Engineer: The target is an NlpC/P60 domain-containing protein from Novosphingobium guangzhouense.

Target sequence: MTAPMTGADLAAAALGLLGTPFRLHGREPGIALDCVGVIEAAFVRAGRAVHLANGYPLRNRAVPDDWLDPARLGMEVVDDALAPGDLLMVRPSPCQLHLALVVCPASVVHAHAGLRRVVRGTLPPEWPRLRHWRIISNPGN

Starting binder sequence: ESAFDKAMRLADKIEKAFEKVMKSSGSEKKKAKEELKNAMLEFYKGMKLSVNLEKLEEFIDNVDKTYDSKEDVAYEALALAQ

Predicted starting complex, target first:
């Protein structure tokens, strides 16, 4: 009844999105994605349909609670070492929140607005990491 | 002024300049596009960011044909320096 999606499955799905063009509000894999769109597309590609709210919080002083709810993704808060499939929320600037999926401890997949495509790379260490979430594993089997 | 308040104030200037571009025509639009460019340059200086000047000119030239949301313009102005 449950074939749980693993973090490794999600990381592999995210890698399949590399090269997708970046577009604000893009939610169509194969055409264009924004940072939220990459997360949605990776989940769908890994076999879990999810819905994530639109919007870029240009003027937010704090992370809006209703922007991204990890419970709807089947994820929980973690505070340990990065693992494949982990979801990070970072702040590249005071005017910007950003999302990235971990593929290994040294690299993430994310929609890069400056490079105009989904890329694999490192996140600058000076970007504050505001949230760290991980797929909830089924206990037992 | 905090770094967050400074960034918000500079982004607000970009948004207001874009609104003026969209309300303008003819020679007034060219002037408004110059004002938008100056607001973006002030933003980059204030945030200690670098921008490719050719990309900036292209962005300004096409901004009124590419966008209809001032918030998107402010975001894309930041993205241009990334």
């Amino acid at each position: 009844m449950t074939a749980p999606m693993t973090g490794a499955d999600l990381a592999a799905a995210a890698l399949g999105l590399l090269g997708t063009p970046f577009r604000l509000h893009g939610r169509e894999p194969g055409i264009a994605l924004d940072c939220v769109g990459v997360i949605e597309a990776a989940f769908v590609r890994a076999g879990r349909a999810v819905h994530l709210a639109n919007g870029y919080p240009l003027r937010n002083r704090a992370v809006p609670d209703d922007w991204l709810d990890p419970a709807r993704l089947g994820m929980e808060v973690v505070d340990d070492a990065l693992a494949p499939g982990d979801l990070l929320m970072v702040r590249p600037s005071p005017c910007q929140l950003h999302l990235a999926l971990v593929v290994c401890p040294a690299s993430v997949v994310h929609a890069h607005a400056g490079l105009r495509r989904v890329v694999r790379g490192t996140l600058p260490p000076e970007w504050p990491r505001l949230r760290h979430w991980r797929i909830i594993s089924n206990p037992g089997n | 002024e905090s770094a967050f308040d400074k960034a918000m104030r500079l982004a607000d200037k970009i948004e207001k300049a874009f609104e003026k571009v969209m309300k303008s025509s003819g020679s007034e639009k060219k002037k408004a596009k110059e004002e938008l460019k100056n607001a973006m340059l002030e933003f980059y200086k204030g945030m200690k960011l670098s921008v490719n000047l050719e990309k900036l000119e292209e962005f300004i030239d096409n901004v009124d044909k590419t966008y209809d949301s001032k918030e998107d313009v402010a975001y894309e102005a930041l993205a241009l320096a990334q």

Analyst: All structures and outcomes here are computed predictions, untested by experiment.

Engineer: Which way does affinity move with the binder substitutions D12T, E15M and E71Q?

Analyst: Sharply downward, as predicted, with no reliable pose. D12 and E15 in the first helix form salt bridges with target R59, while E71 has no stable contact. Neutral replacements cannot pair with that arginine's charge, a likely cause.

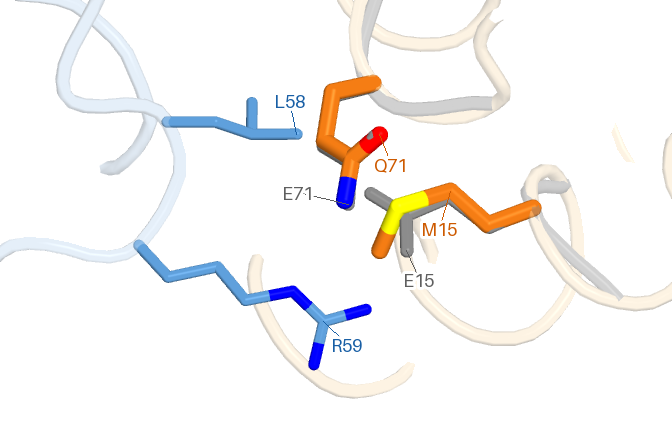
E71Q and E15M overlaid on the earlier pose near target L58 and R59, with old side chains gray, new ones orange and target residues blue. Dashes in these pictures mark polar contacts in a single prediction; the text follows the consensus of the predictions, so the two can differ.

Engineer: Does the starting design bind better or worse with A3I and D72E?

Analyst: Far worse, in the prediction. A3 only grazes target P94, while D72, in the fourth helix, lies against target L24 and hydrogen-bonds to H25. The variant's placement is too uncertain to show which larger side chain causes trouble.

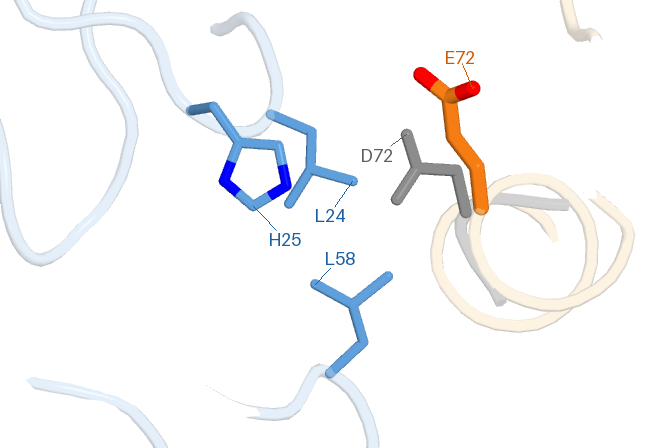
D72E near target L24, H25 and L58.

Engineer: Is the F4W, Q82N variant predicted to be the better binder?

Analyst: No, worse, and without a dependable pose. F4 rests on target N60, R61 and P94, and the terminal Q82 hydrogen-bonds to target Q96. Tryptophan may be too bulky, or asparagine too short.

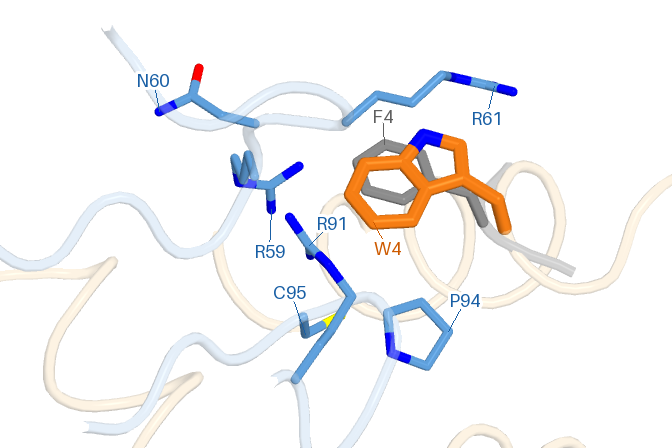
F4W near target N60, R61 and P94.

Engineer: Do M8D and T66V gain or lose affinity against the starting design?

Analyst: They gain predicted affinity, giving the best design so far. M8 merely leans on target R59, whereas D8 forms a salt bridge with it, alongside D12 and E15. That added charge pairing probably helps. Position 66 has no stable contact either way, though its contribution cannot be separated.

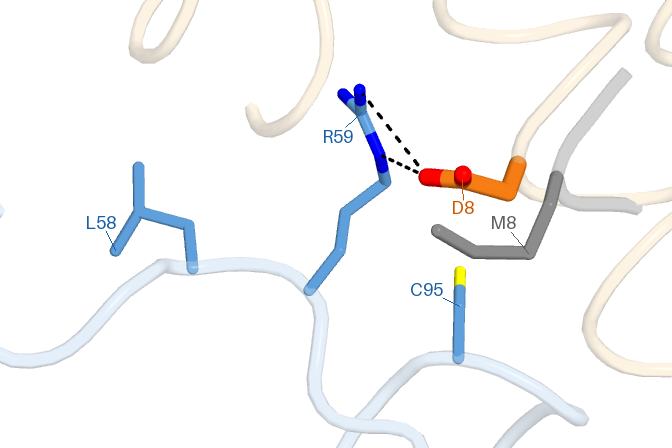
M8D near target L58, R59 and C95.

Engineer: Keeping both, which way does affinity move with K55R and E76I?

Analyst: Downward, in the model, so neither is kept. I76 trades the salt bridge to target R116 for nonpolar contact with F22 and A113. R55, in the third helix, newly brushes target G114 and L115. These contacts don't tell us which substitution costs more.

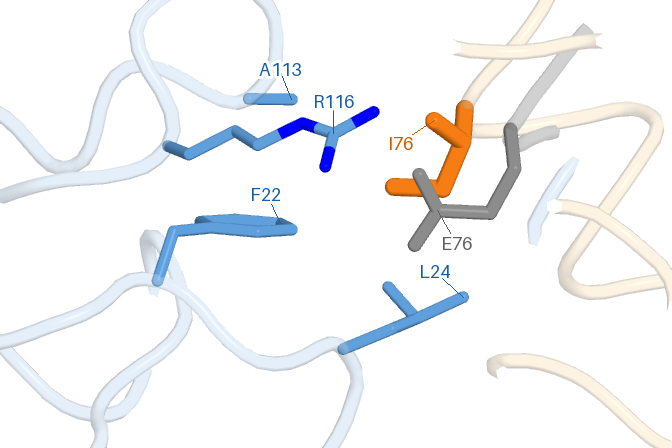
E76I near target F22, A113 and R116.

Engineer: Would A11R with E76N bind better or worse than the best design so far?

Analyst: Much worse, by prediction, with no trustworthy pose. A11 sits against target R59, so an arginine there may be repelled. Asparagine also lacks the charge that pairs E76 with target R116.

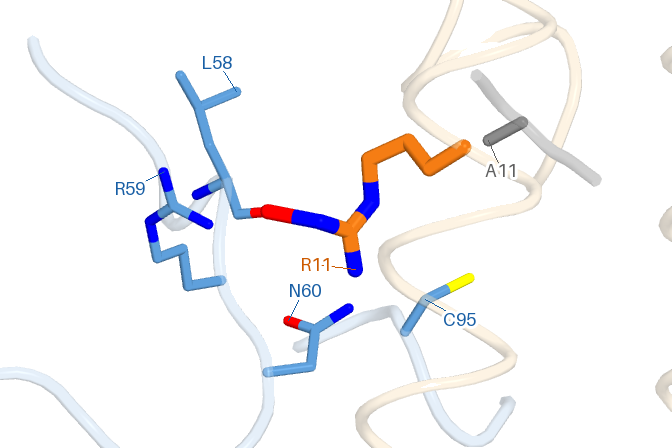
A11R near target L58, R59 and N60.

Engineer: Is E76D with Q82R predicted to be better?

Analyst: No, far worse. The shorter D76 retains the salt bridge to target R116 and touches A113. R82, however, loses the hydrogen bond to target Q96 and finds no lasting partner, which makes it the likelier culprit.

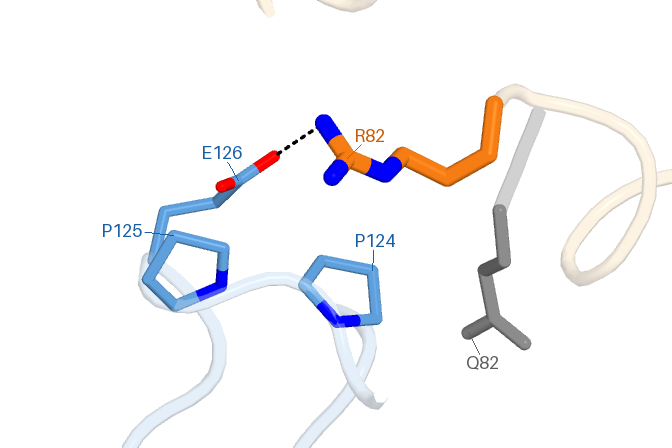
Q82R near target P124, P125 and E126, with the old binder overlaid on the new pose.

Engineer: Does combining D72E and E76I gain or lose affinity?

Analyst: It gains in the prediction and becomes the best design so far. The longer E72 gives up the hydrogen bond to target H25, but reaches R23 for a salt bridge and hydrogen-bonds to the L24 backbone. I76 again swaps target R116 for F22 and A113, surfaces that suit a hydrophobic side chain. Each substitution appeared earlier in a losing pair, so they may depend on each other, or their earlier partners may have been harmful.

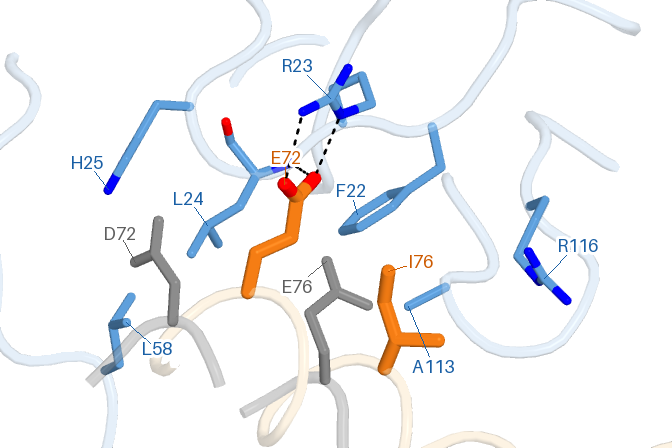
D72E and E76I near target F22, R23, L24, A113 and R116.

Engineer: From that design, where does affinity go with A11E, K48G and K55R?

Analyst: Steeply down, the model says. E11 adds a salt bridge to target R59 and a hydrogen bond to Q96, R55 bonds to the target G114 backbone, and loop position 48 stays uninvolved. Meanwhile E72 loses its packing on target R23, and I76 leaves F22. The new bonds may come at the expense of the fourth helix's fit.

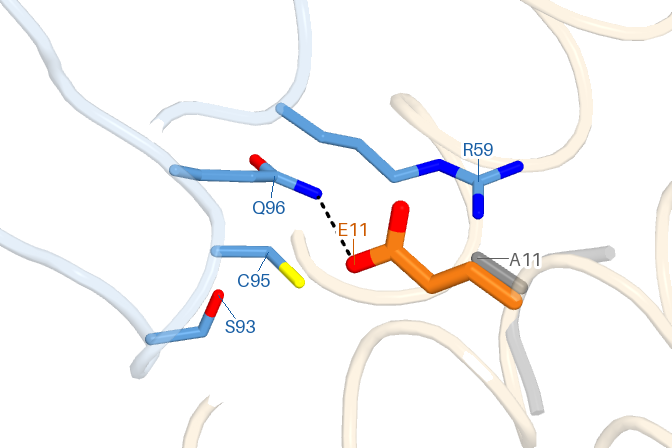
A11E near target R59, C95 and Q96.

Engineer: Would Y67W with A79L bind better or worse?

Analyst: Predicted binding is much worse. In the binder's loop, W67 replaces a hydrogen bond to target R116 with packing. L79 extends beyond target A113 to P92, Q96 and W127, and Q82 loses its bond to target Q96. Leucine may crowd a spot that alanine fits.

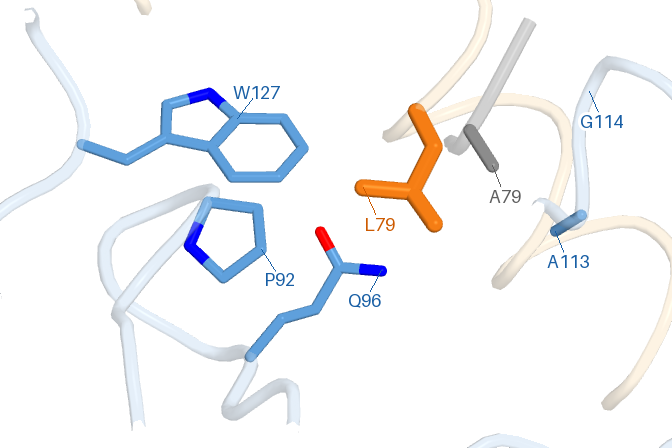
A79L near target P92, Q96, A113 and W127.

Engineer: Is M47F with L80S predicted to be an improvement?

Analyst: No, it is worse. F47, in the second helix, contacts target P94 just as methionine does. The small, polar S80 nearly loses the contact leucine makes with target G114, and Q82's hydrogen bond disappears again. Those losses plausibly explain the drop.

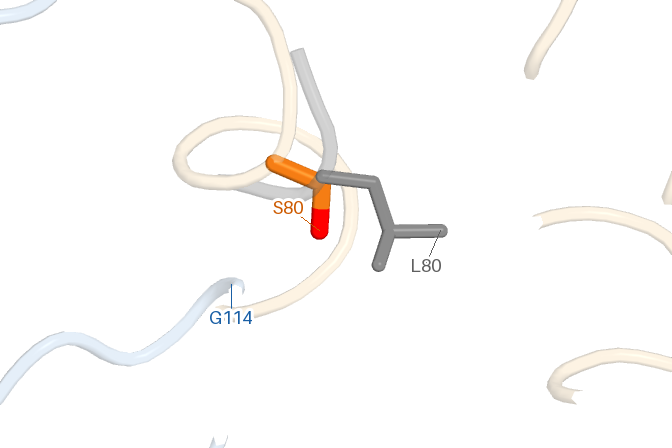
L80S near target G114.

Engineer: Do Y67F and L80F gain or lose affinity?

Analyst: They lose heavily in the prediction. Without the hydroxyl, F67 rests against target R116 but cannot hydrogen-bond to it. F80 comes away from target G114, and Q82 again releases Q96. Greater hydrophobicity seems no replacement for fit.

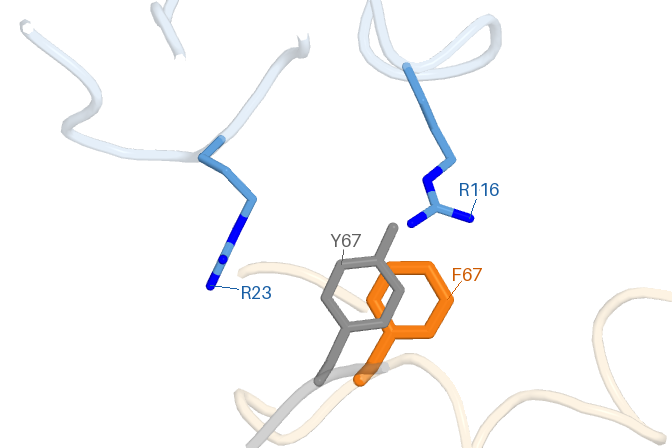
Y67F near target R23 and R116.

Engineer: Which way does affinity move with I76E and L78V?

Analyst: Far downward, as modelled. V78 keeps leucine's contact with target Q96. E76 stays against target F22 and A113 without recovering its R116 salt bridge, probably leaving a charge poorly compensated. E72 also loses packing on target R23, and Q82 leaves target Q96 and W127.

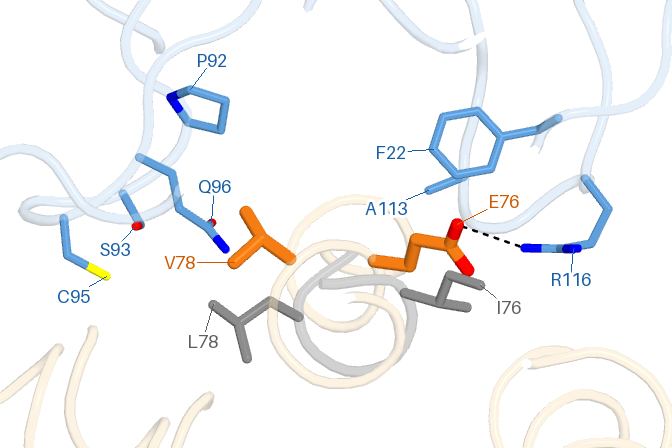
I76E and L78V near target F22, Q96, A113 and R116.

Engineer: Would E72K with Y75I bind better or worse?

Analyst: Far worse, the prediction says, with no settled pose. Lysine puts a positive charge where E72 pairs with target R23, and isoleucine removes the broad ring covering target F22, L24 and A113. Either could be damaging.

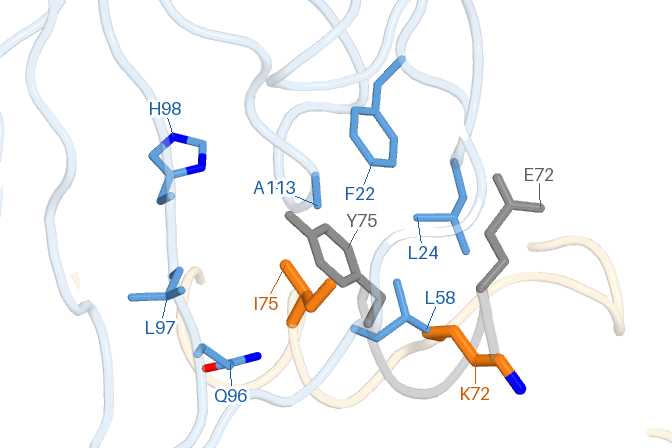
Y75I and E72K near target F22, L24 and A113.

Engineer: Is E15N with Q82E predicted to be better?

Analyst: No, much worse, and its position on the target is uncertain. N15 cannot keep the salt bridge to target R59. E82 replaces a neutral amide, which bonds to target Q96 and rests on W127, with a charge that cannot donate a hydrogen bond. Both may contribute.

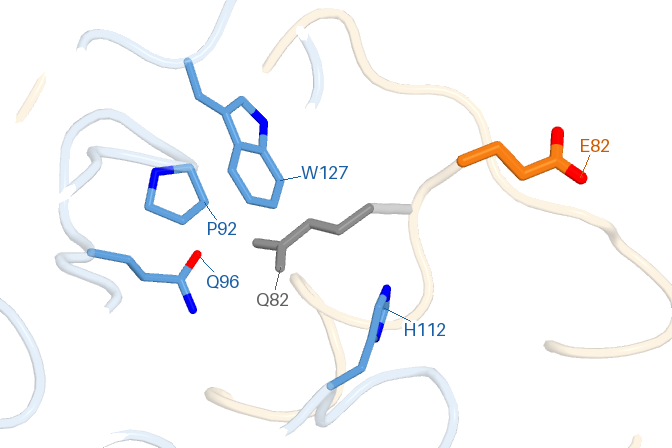
Q82E overlaid on the earlier pose near target Q96 and W127.

Engineer: Do L49K, L78V and A81Y gain or lose affinity?

Analyst: They gain predicted affinity, and all carry into the new best design so far. V78 still contacts target Q96. Two previously uninvolved loop positions come just within reach, K49 of target E126 and Y81 of target P92 and S93. Elsewhere, binder E58 forms a salt bridge with target R116, I76 also touches R116, and F4 meets target R59. The benefit may come from this adjusted fit, with no single substitution isolated.

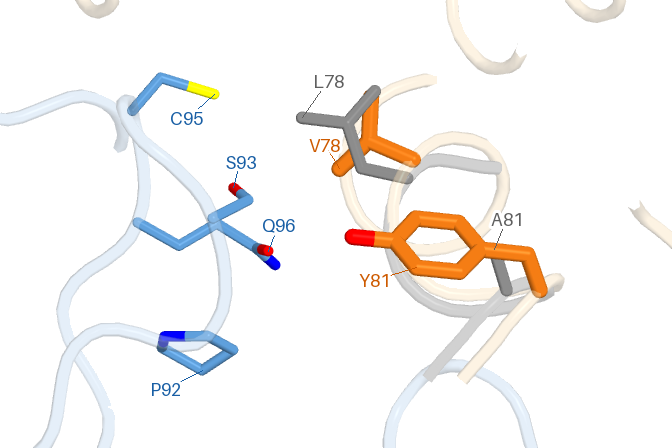
L78V and A81Y near target P92, S93 and Q96.

Engineer: Where does affinity go from there with the reversions D8M and I76E?

Analyst: Sharply down in the model, leaving no reliable pose. M8 cannot form aspartate's salt bridge with target R59, and E76 replaces the hydrophobic side chain lying on target F22, A113 and R116. The starting design accommodates both residues, so their cost probably depends on the other substitutions.

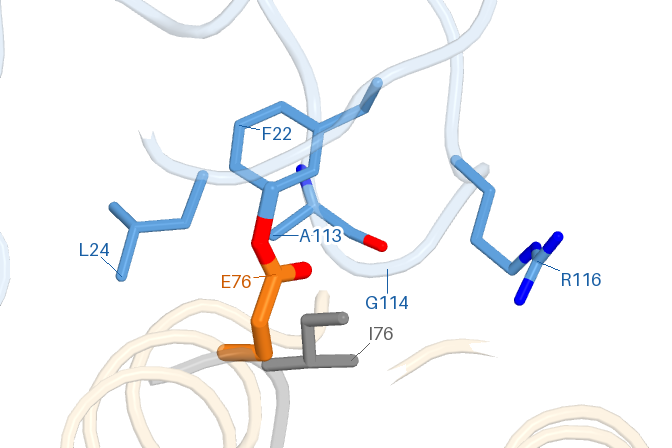
I76E near target F22, A113 and R116.

Engineer: Would Y67E with V78Q bind better or worse?

Analyst: Worse, by prediction. Y67 now lies against target R23, a contact glutamate loses, while Q78 leaves target Q96 and only skims C95. Binder D68 and Y75 gain polar bonds to target R23 and Q96 respectively, but these apparently don't offset the lost packing and the broken salt bridge from E58 to target R116.

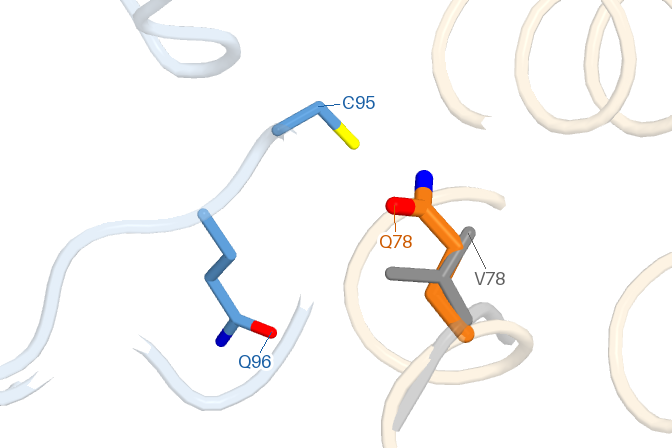
V78Q near target C95 and Q96.

Engineer: Is the F59P, Y75F, A79L variant predicted to be better?

Analyst: No, far worse. P59 loses a faint contact with target R116 and may disrupt the binder's third helix. F75 keeps target A113 but leaves F22 and L24, while L79 reaches target H112 and W127. E72 and I76 also lose packing, suggesting that the fourth helix shifts.

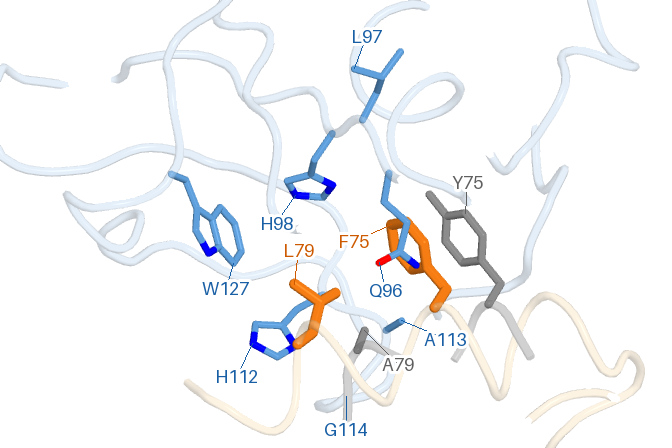
Y75F and A79L near target H112, A113 and W127.

Engineer: Which design is best overall?

Analyst: The one carrying M8D, L49K, T66V, D72E, E76I, L78V and A81Y. It has a confidently modelled interface and is predicted to bind far better than the starting design.

Final sequence: ESAFDKADRLADKIEKAFEKVMKSSGSEKKKAKEELKNAMLEFYKGMKKSVNLEKLEEFIDNVDKVYDSKEEVAYIAVALYQ

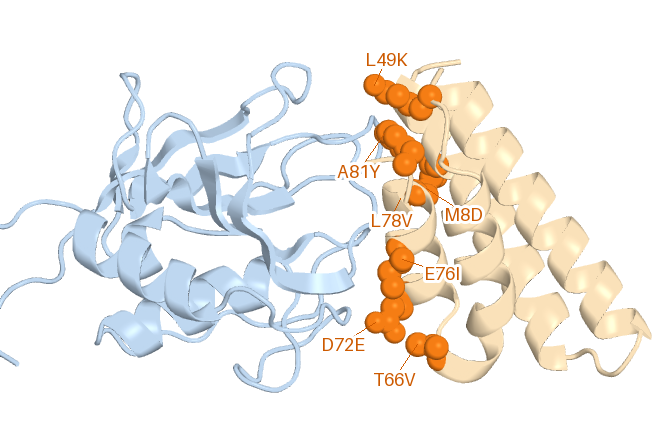
The final complex, with the target pale blue, the binder pale orange and side chains that differ from the start as orange spheres.

Engineer: What does this target want from a binder?

Analyst: The predictions favor acidic side chains facing its arginines: binder D8, D12 and E15 at R59, D5 at R61, E72 at R23 and E58 at R116. They also favor close packing, with binder F4 and A7 around target C95, Y75 and I76 over target F22 and A113, and V78 against target Q96. Position 79 appears to need a small residue, and 82 a glutamine that reaches target Q96.

Substitutions were always combined, so individual preferences remain inferences. The predictions argue against removing the acids around target R59, placing positive charges opposite its arginines, enlarging binder A11 or A79, replacing Y67, Y75 or L80, and restoring glutamate at 76 once E72 is present.